# Design review: a nanobody against the RNA-binding protein KhpA

The starting design was a nanobody, a single antibody domain that reaches its target mainly through three loops, CDR1 to CDR3. Its target was KhpA, a small bacterial RNA-binding protein. Every structure and every binding outcome described here was computed by a model; none was measured in a laboratory. Residues are numbered sequentially along each chain shown.

Target sequence: MLEEALEHLVKGIVDNPDDVQVASRNLRRGRVLEVRVHPDDLGKVIGRNGRTARALRTVVGAIGGRGVRVDLVDVDHVR

Starting binder: QVQLQESGGGLVQAGGSLRLSCKASGIILSELLSTWYRQAPGKERELVALITPGGFGLTVDSVKGRFTISRDNVQNTVYLEMNNLKPEDTAVYYCNALKLTTGKEYWGQGTQVTVSS

Here is the predicted structure of the unmutated complex.
């Protein structure tokens, strides 16, 4: 449910909605939702001064509680 | 000028139903994330339901199966249908609209829902 909500929110703000993937990881310190988007859309998900990413994190926190984080996975991670 | 106006609250007996409305002017709700929050006396405000611009609705576990969120794009109105109401649902209910791309947030003034046993 939480992953699906985040996926729908992100698909509504990117140019390449079919490339949006949200995966959940359970870590010792809590749950992380990893968001992957087309490289051309990463700036849209972050937004000016990070405002869009902050809004997404606020909504996810309101639903999932303190132990849930959102991570925007950098696709430029090739090494 | 942007305005969110909640209506439909009131006093109801346990097991009853209410439908809250949030009518918007000056903004288009189908372009925004719409959320219902509630705040009971002495408690923090909590999210109860949201609906995305694309129409995906979600309710929190405490009201799942009892509350339904929906949107009428022609009336520019978001609804919260509340069934099988319980005394713990007593709160002021607030409509919120959020533009994800800018972070701009709009709040209504709230509508009181009181559920008696």
């Amino acid at each position: 449910m939480l992953e699906e909500a985040l996926e729908h929110l992100v698909k509504g703000i990117v140019d390449n909605p079919d490339d949006v993937q949200v995966a959940s990881r359970n870590l010792r310190r809590g749950r992380v939702l990893e968001v992957r988007v087309h490289p051309d859309d990463l700036g849209k998900v972050i937004g000016r001064n990070g405002r869009t990413a902050r809004a997404l994190r606020t909504v996810v926190g309101a639903i999932g509680g303190r132990g849930v984080r959102v991570d925007l996975v950098d696709v430029d991670h090739v090494r | 000028q942007v305005q969110l106006q909640e209506s439909g609250g009131g006093l109801v007996q346990a097991g009853g139903s209410l439908r809250l409305s949030c009518k918007a002017s000056g903004i288009i709700l189908s372009e925004l994330l719409s959320t219902w929050y509630r705040q009971a006396p002495g408690k923090e405000r909590e999210l109860v339901a949201l609906i995305t611009p694309g129409g995906f609705g979600l309710t929190v576990d405490s009201v799942k199966g009892r509350f339904t969120i929906s949107r009428d794009n022609v009336q520019n109105t978001v609804y919260l249908e509340m069934n099988n109401l319980k005394p713990e649902d007593t709160a002021v209910y607030y409509c919120n609209a959020l533009k994800l791309t800018t972070g701009k947030e709009y709040w209504g003034q709230g509508t009181q829902v009181t559920v008696s046993s």

In the modelled complex, the binder lay across a largely greasy, helical face of the target. CDR3 supplied Leu100, which sat against target Leu9, Ile13, Ala55 and Leu56, while its backbone hydrogen-bonded to target Thr52. The backbone of binder Thr101 bonded to the same threonine. From CDR2, Phe56 covered target Glu4, Ala5 and His8, Leu58 met Met1, Leu50 met Ile63 and Thr52 met Leu9. Leu33 in CDR1 touched target Leu9 and Val59, and Leu47, a framework residue, rested on Ala62 and Ile63.

Each step below was tried on the running best, meaning the best design up to that point.

## Step 1: Leu50 to Val

Leu50, in CDR2, rested against target Ile63. The mutation to Val kept the residue greasy but made it smaller.

Mutant Leu50 to Val; the predicted target binding diminished, and the starting design remained the running best. Val50 touched target Val59 instead of Ile63. Leu58 gained Ala5, but Leu100 lost Ala55. The shorter side chain probably filled this spot less well.

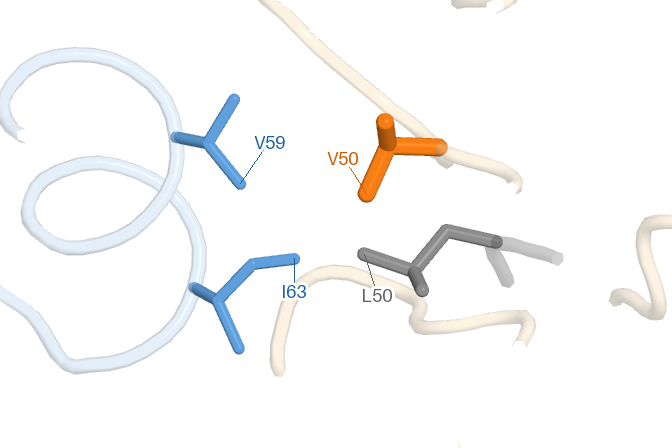
Leu50 to Val, with the old side chain in gray, the new one in orange, and target residues Val59 and Ile63 in blue. Dashes in these pictures mark polar contacts in a single prediction; only those that persist from model to model count as bonds in the text.

## Step 2: Thr52 to Pro, Phe56 to Leu and Gly103 to Ala

Two of these mutations fell in CDR2, where Thr52 touched target Leu9 and Phe56 covered Glu4, Ala5 and His8. The third was in CDR3, where Gly103 had no lasting contact with the target.

Note on Thr52 to Pro, Phe56 to Leu and Gly103 to Ala: predicted binding went down by a large margin, and the starting design stayed in place. The model gave no reliable placement for the triple mutant, so its new contacts cannot be read. Losing the aromatic ring at 56 may have hurt, but this step could not separate the three changes.

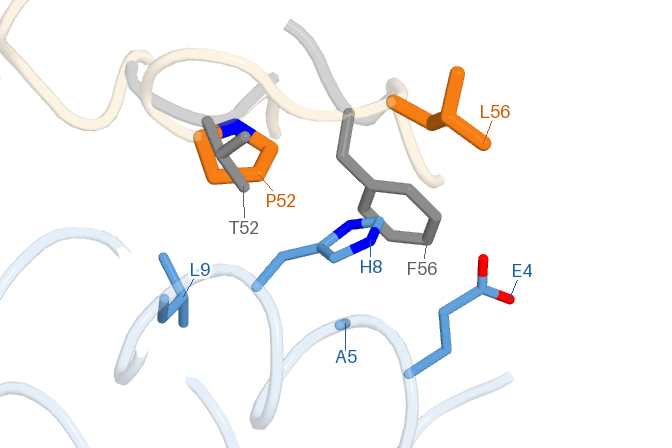
Phe56 to Leu and Thr52 to Pro, near target residues Glu4, Ala5, His8 and Leu9.

## Step 3: Leu100 to Phe

Leu100 was the centre of the CDR3 contact, set among target Leu9, Ile13, Ala55 and Leu56, with its backbone bonded to Thr52. Phe is also greasy, but larger and aromatic.

Binder with Leu100 to Phe, a far weaker predicted hit than the running best, which was left unchanged. The model could not settle on a pose for it. The likeliest reading is that the site around Leu100 was already well filled and had little room for a bulky ring.

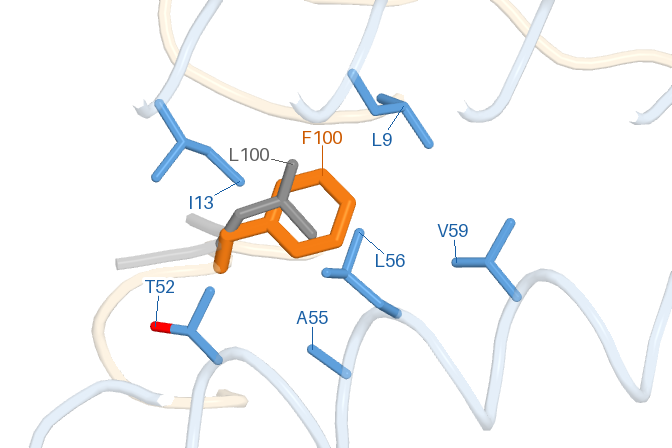
Leu100 to Phe, among target residues Leu9, Ile13, Thr52, Ala55, Leu56 and Val59.

## Step 4: Pro53 to Ile

Pro53, in CDR2, made no lasting contact with the target. Ile replaced its rigid ring with a branched, greasy side chain.

Mutant Pro53 to Ile; the predicted target binding was enhanced, and this design became the running best. Ile53 made only a glancing contact with target Gly12, while the backbone of Thr101 gained a hydrogen bond to target Arg51. A little extra greasy contact may have helped, though such small changes do not fully explain the gain.

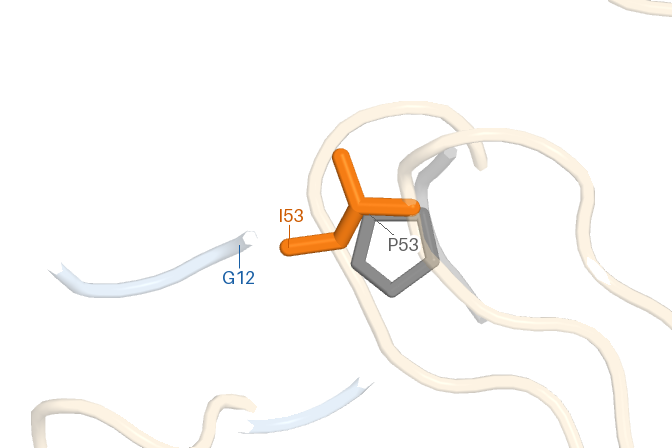
Pro53 to Ile, beside target residue Gly12.

## Step 5: Leu98 to Lys

Leu98, in CDR3, lightly brushed target Ala55 and Val59. Lys put a positive charge at the end of a long chain there.

Note on Leu98 to Lys: predicted binding went down sharply, so the Ile53 design was kept. Lys98 still grazed Ala55 but lost Val59, and neighbouring Leu100 lost its contact with Leu56. A charged group probably sat poorly beside these nonpolar target residues.

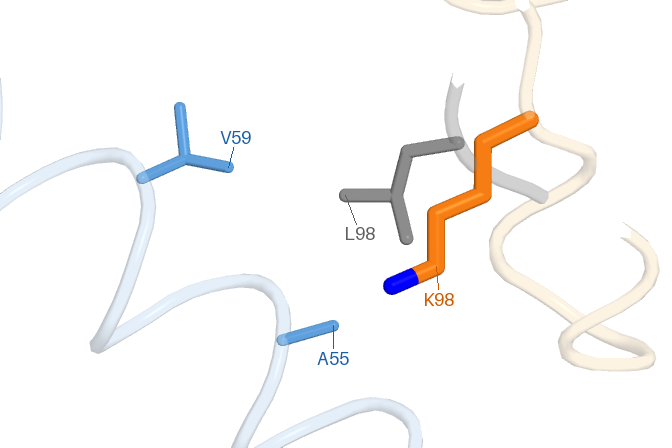
Leu98 to Lys, near target residues Ala55 and Val59.

## Step 6: Gly103 to Leu

Gly103, in CDR3, had no side chain and no steady contact with the target. Leu added a sizeable greasy group.

Binder with Gly103 to Leu, a far weaker hit than the running best by prediction, and not carried forward. No trustworthy pose came out of the model. The added bulk may have been hard to fit in this part of the loop, although the contacts cannot confirm it.

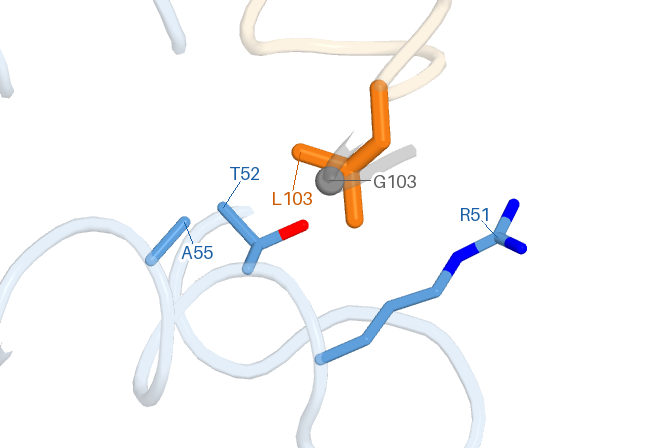
Gly103 to Leu, near target residues Arg51, Thr52 and Ala55.

## Step 7: Phe56 to Val, Leu58 to Phe and Gly103 to Asn

Here an aromatic ring was removed at position 56 and another introduced at 58, both in CDR2. Phe56 had covered target Glu4, Ala5 and His8, and Leu58 had touched Met1. Gly103, in CDR3, became a polar Asn.

Mutant Phe56 to Val, Leu58 to Phe and Gly103 to Asn; the predicted target binding was greatly diminished, and the Ile53 design held its place. Val56 kept only His8. Phe58 held Met1 and reached Glu4, Ala5 and His8, while Asn103 met Arg51 and Ala55. The new contacts evidently did not make up for whatever was lost, and the three mutations cannot be judged separately.

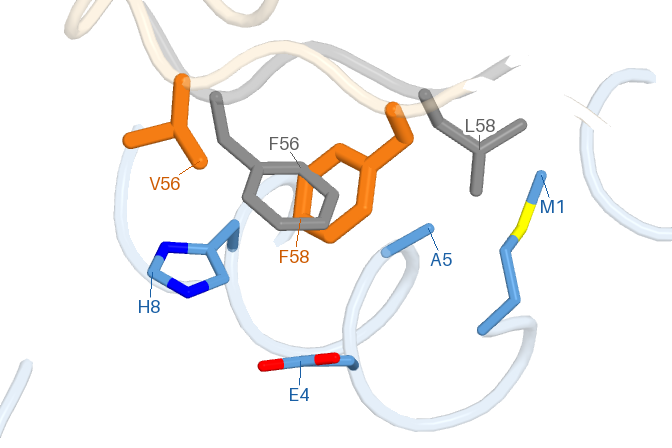
Leu58 to Phe and Phe56 to Val, near target residues Met1, Glu4, Ala5 and His8.

## Step 8: Leu58 to Tyr

Leu58, in CDR2, touched only target Met1. Tyr brought an aromatic ring with a polar hydroxyl group.

Note on Leu58 to Tyr: predicted binding went up, and the design carrying both Ile53 and Tyr58 became the running best. Tyr58 kept Met1 and added Ala5 and Ile63, while Leu50 gave up its firm contact with Ile63. The larger aromatic side chain probably covered more of the target's nonpolar surface.

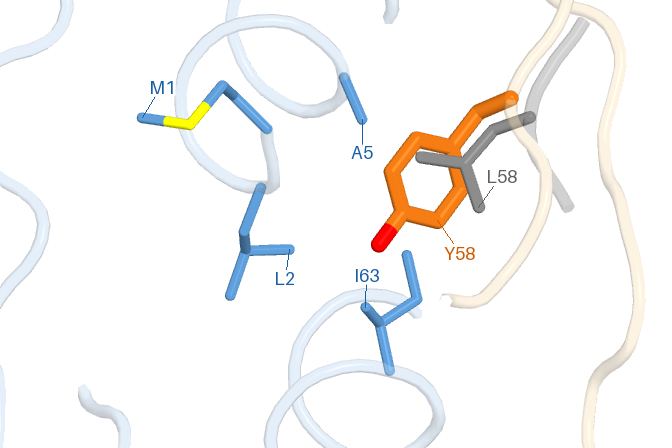
Leu58 to Tyr, near target residues Met1, Leu2, Ala5 and Ile63.

## Step 9: Leu98 to Ala, Leu100 to Val and Gly103 to Glu

All three mutations were in CDR3. Leu98 grazed target Ala55 and Val59. Leu100 held its central place among Leu9, Ile13, Ala55 and Leu56, with its backbone bond to Thr52. Gly103 lightly met Ala55.

Binder with Leu98 to Ala, Leu100 to Val and Gly103 to Glu, a far weaker predicted hit than the running best, which stayed as it was. The pose was too uncertain to read. Two greasy side chains had been trimmed and a charge added, any of which could have contributed.

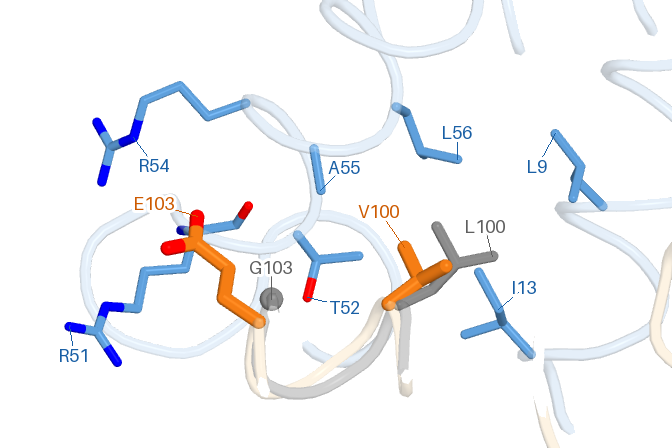
Leu100 to Val and Gly103 to Glu, near target residues that include Leu9, Ile13, Arg51, Thr52, Ala55 and Leu56.

## Step 10: Leu100 to Lys

The same central leucine was changed alone, this time to a long, positively charged side chain.

Mutant Leu100 to Lys; the predicted target binding was greatly diminished, and the running best did not change. The model again offered no dependable pose. A charge placed among Leu9, Ile13, Ala55 and Leu56 would be expected to pay a penalty for leaving water.

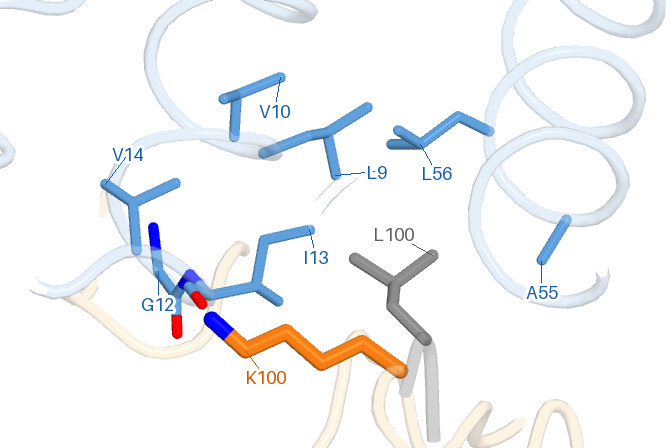
Leu100 to Lys, laid onto the earlier design's pose, near target residues that include Leu9, Ile13, Ala55 and Leu56.

## Step 11: Gly54 to Asn

Gly54, in CDR2, had no steady contact with the target. Asn gave it a small polar side chain.

Note on Gly54 to Asn: predicted binding stayed about where it was, and the mutation was not carried forward. Asn54 rested against target His8 and formed a hydrogen bond with it. The new bond may have done little more than replace contacts with water.

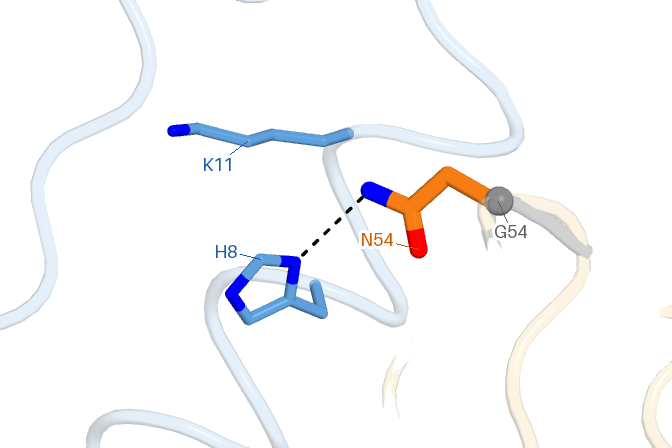
Gly54 to Asn, near target residues His8 and Lys11.

## Step 12: Phe56 to Leu

Phe56, in CDR2, still covered target Glu4, Ala5 and His8. Leu, already tried in company at Step 2, was now tried alone.

Binder with Phe56 to Leu, a far weaker hit than the running best in the model's estimate, so Phe56 was retained. No clear pose emerged. Leu is greasy but lacks the flat aromatic ring, which probably mattered here.

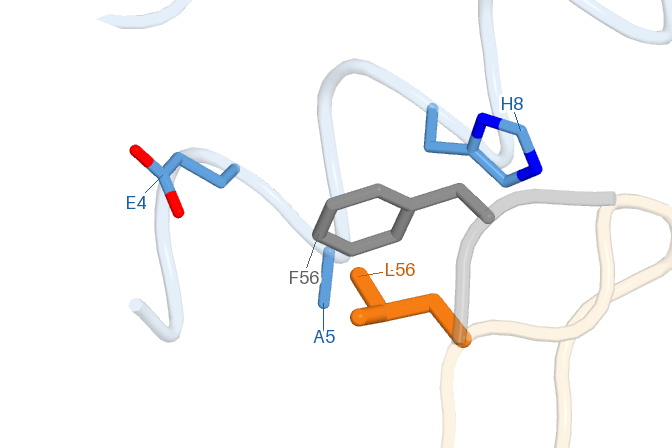
Phe56 to Leu, near target residues Glu4, Ala5 and His8.

## Step 13: Ile53 to Leu, Phe56 to Tyr and Thr101 to Glu

In CDR2, Ile53 now rested on target Gly12, and Phe56 covered Glu4, Ala5 and His8. In CDR3, Thr101 touched Ile13, with backbone hydrogen bonds to Arg51 and Thr52.

Mutant Ile53 to Leu, Phe56 to Tyr and Thr101 to Glu; the predicted target binding was greatly diminished, and the running best stood. With no reliable pose, the loss cannot be assigned. Tyr56 kept an aromatic ring, so the result does not show whether its added hydroxyl was at fault.

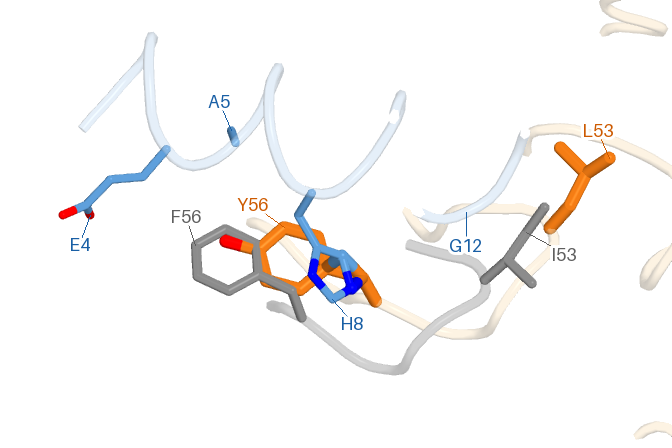
Phe56 to Tyr and Ile53 to Leu, near target residues Glu4, Ala5, His8 and Gly12.

## Step 14: Phe56 to Val

Val, part of the combination in Step 7, was now tested alone in place of Phe56 and its contacts with Glu4, Ala5 and His8.

Note on Phe56 to Val: predicted binding went down heavily, and Phe56 was kept once more. The model found no firm placement. As with Leu, a smaller side chain without a ring was probably a poor substitute.

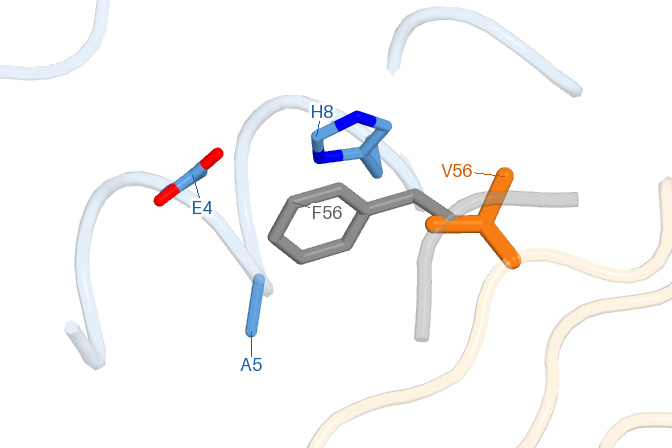
Phe56 to Val, near target residues Glu4, Ala5 and His8.

## Step 15: Leu33 to Phe, Leu50 to Ala and Phe56 to Ile

Leu33, in CDR1, touched target Leu9 and Val59. In CDR2, Leu50 now only skimmed Val59 and Ile63, and Phe56 covered Glu4, Ala5 and His8.

Binder with Leu33 to Phe, Leu50 to Ala and Phe56 to Ile, a far weaker predicted hit than the running best, which was unchanged. No pose could be trusted. Loss of the ring at 56 is a plausible contributor, given the two single mutations there, but the other changes remain unresolved.

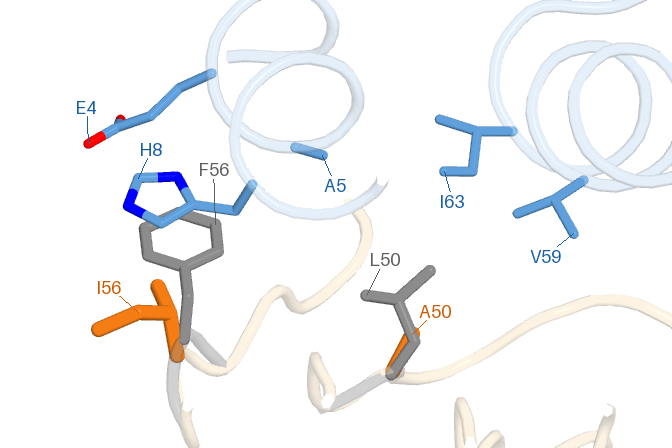
Phe56 to Ile and Leu50 to Ala, laid onto the earlier design's pose, near target residues Glu4, Ala5, His8, Val59 and Ile63.

## Step 16: Tyr58 to Val

Tyr58, in CDR2, touched target Met1, Ala5 and Ile63. Val was much smaller and had no ring.

Mutant Tyr58 to Val; the predicted target binding was greatly diminished, and Tyr58 was retained. Val58 kept only Ala5. Leu50 regained Ile63, but Leu100 lost Leu9. The small side chain probably left too much of the surface uncovered.

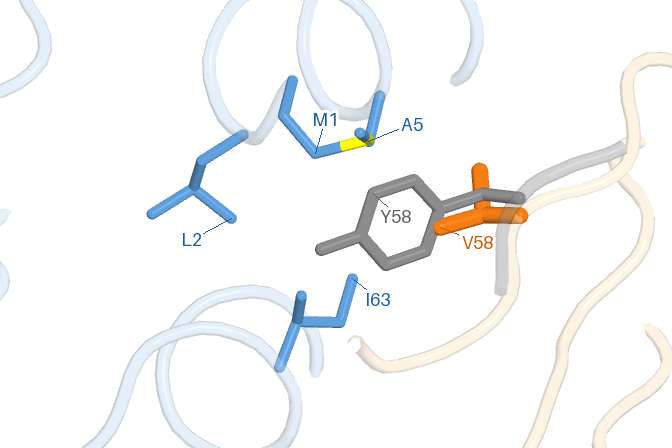
Tyr58 to Val, near target residues Met1, Leu2, Ala5 and Ile63.

## Step 17: Ser34 to Asn

Ser34, in CDR1, made no steady contact with the target. Asn was a somewhat larger polar replacement.

Note on Ser34 to Asn: predicted binding stayed put, more or less, and Ser34 was kept. Asn34 made no steady contact either, which fits the absence of any clear effect.

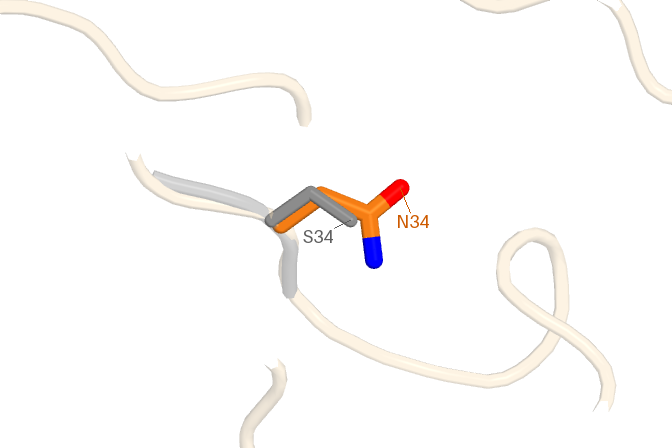
Ser34 to Asn, with no target residue close enough to be drawn.

## Step 18: Leu33 to Val, Gly54 to Asn and Glu105 to Gln

Leu33, in CDR1, touched target Leu9 and Val59. Gly54 in CDR2 and Glu105 in CDR3 had no steady contacts. The last mutation removed a negative charge.

Binder with Leu33 to Val, Gly54 to Asn and Glu105 to Gln, a stronger predicted hit than the running best, and therefore the new one. Val33 kept Leu9 but not Val59, Asn54 hydrogen-bonded to His8, and Gln105 still made no steady contact. Leu98 now rested on Ala55, while Thr101 lost Ile13. Asn54 had made little difference alone, so the gain may have come from another mutation or from the combination; the contacts do not settle it.

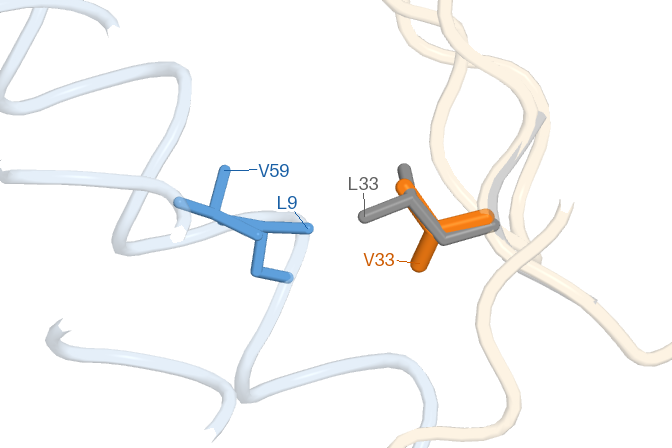
Leu33 to Val, near target residues Leu9 and Val59.

## The final design

The best design overall was the one from Step 18, carrying Val33, Ile53, Asn54, Tyr58 and Gln105. It was predicted to bind far better than the start, with a confident modelled interface.

Final binder: QVQLQESGGGLVQAGGSLRLSCKASGIILSELVSTWYRQAPGKERELVALITINGFGYTVDSVKGRFTISRDNVQNTVYLEMNNLKPEDTAVYYCNALKLTTGKQYWGQGTQVTVSS

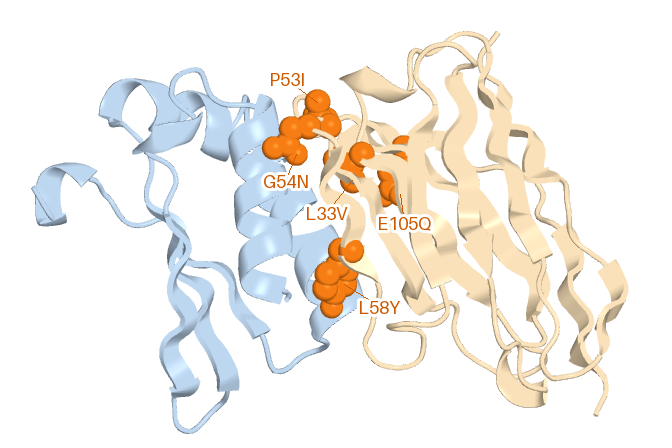
The whole final complex, with the target in pale blue, the binder in pale orange, and the side chains that differ from the start as orange spheres.

## What this target wants from a binder

The predictions favored a greasy core with aromatic cover beside it. At position 100, they favored Leu among target Leu9, Ile13, Ala55 and Leu56: Phe and Lys each failed badly alone, and Val failed in company. Leu98 beside it also looked worth keeping, since Lys there was costly; Ala was tested only in a combination.

Position 56 favored Phe over target Glu4, Ala5 and His8. Leu and Val were each far worse alone, while Ile and Tyr were tried only alongside other mutations. Position 58 favored Tyr, which improved on Leu and far outdid Val; Phe there was never isolated.

Smaller preferences were Ile over Pro at 53 and Leu over Val at 50. Position 103 was best left as Gly: Leu alone was far worse, and Ala, Asn and Glu appeared only in losing combinations. Asn was tolerated at 34 and 54, with little effect from either alone. Val33 and Gln105 belonged to a winning combination, but their separate worth is unknown.

For the next design, the predictions favor keeping Leu100, Phe56 and Tyr58, avoiding positive charge at 98 and 100, avoiding bulk at 100 and 103, and testing Val33 and Gln105 one at a time.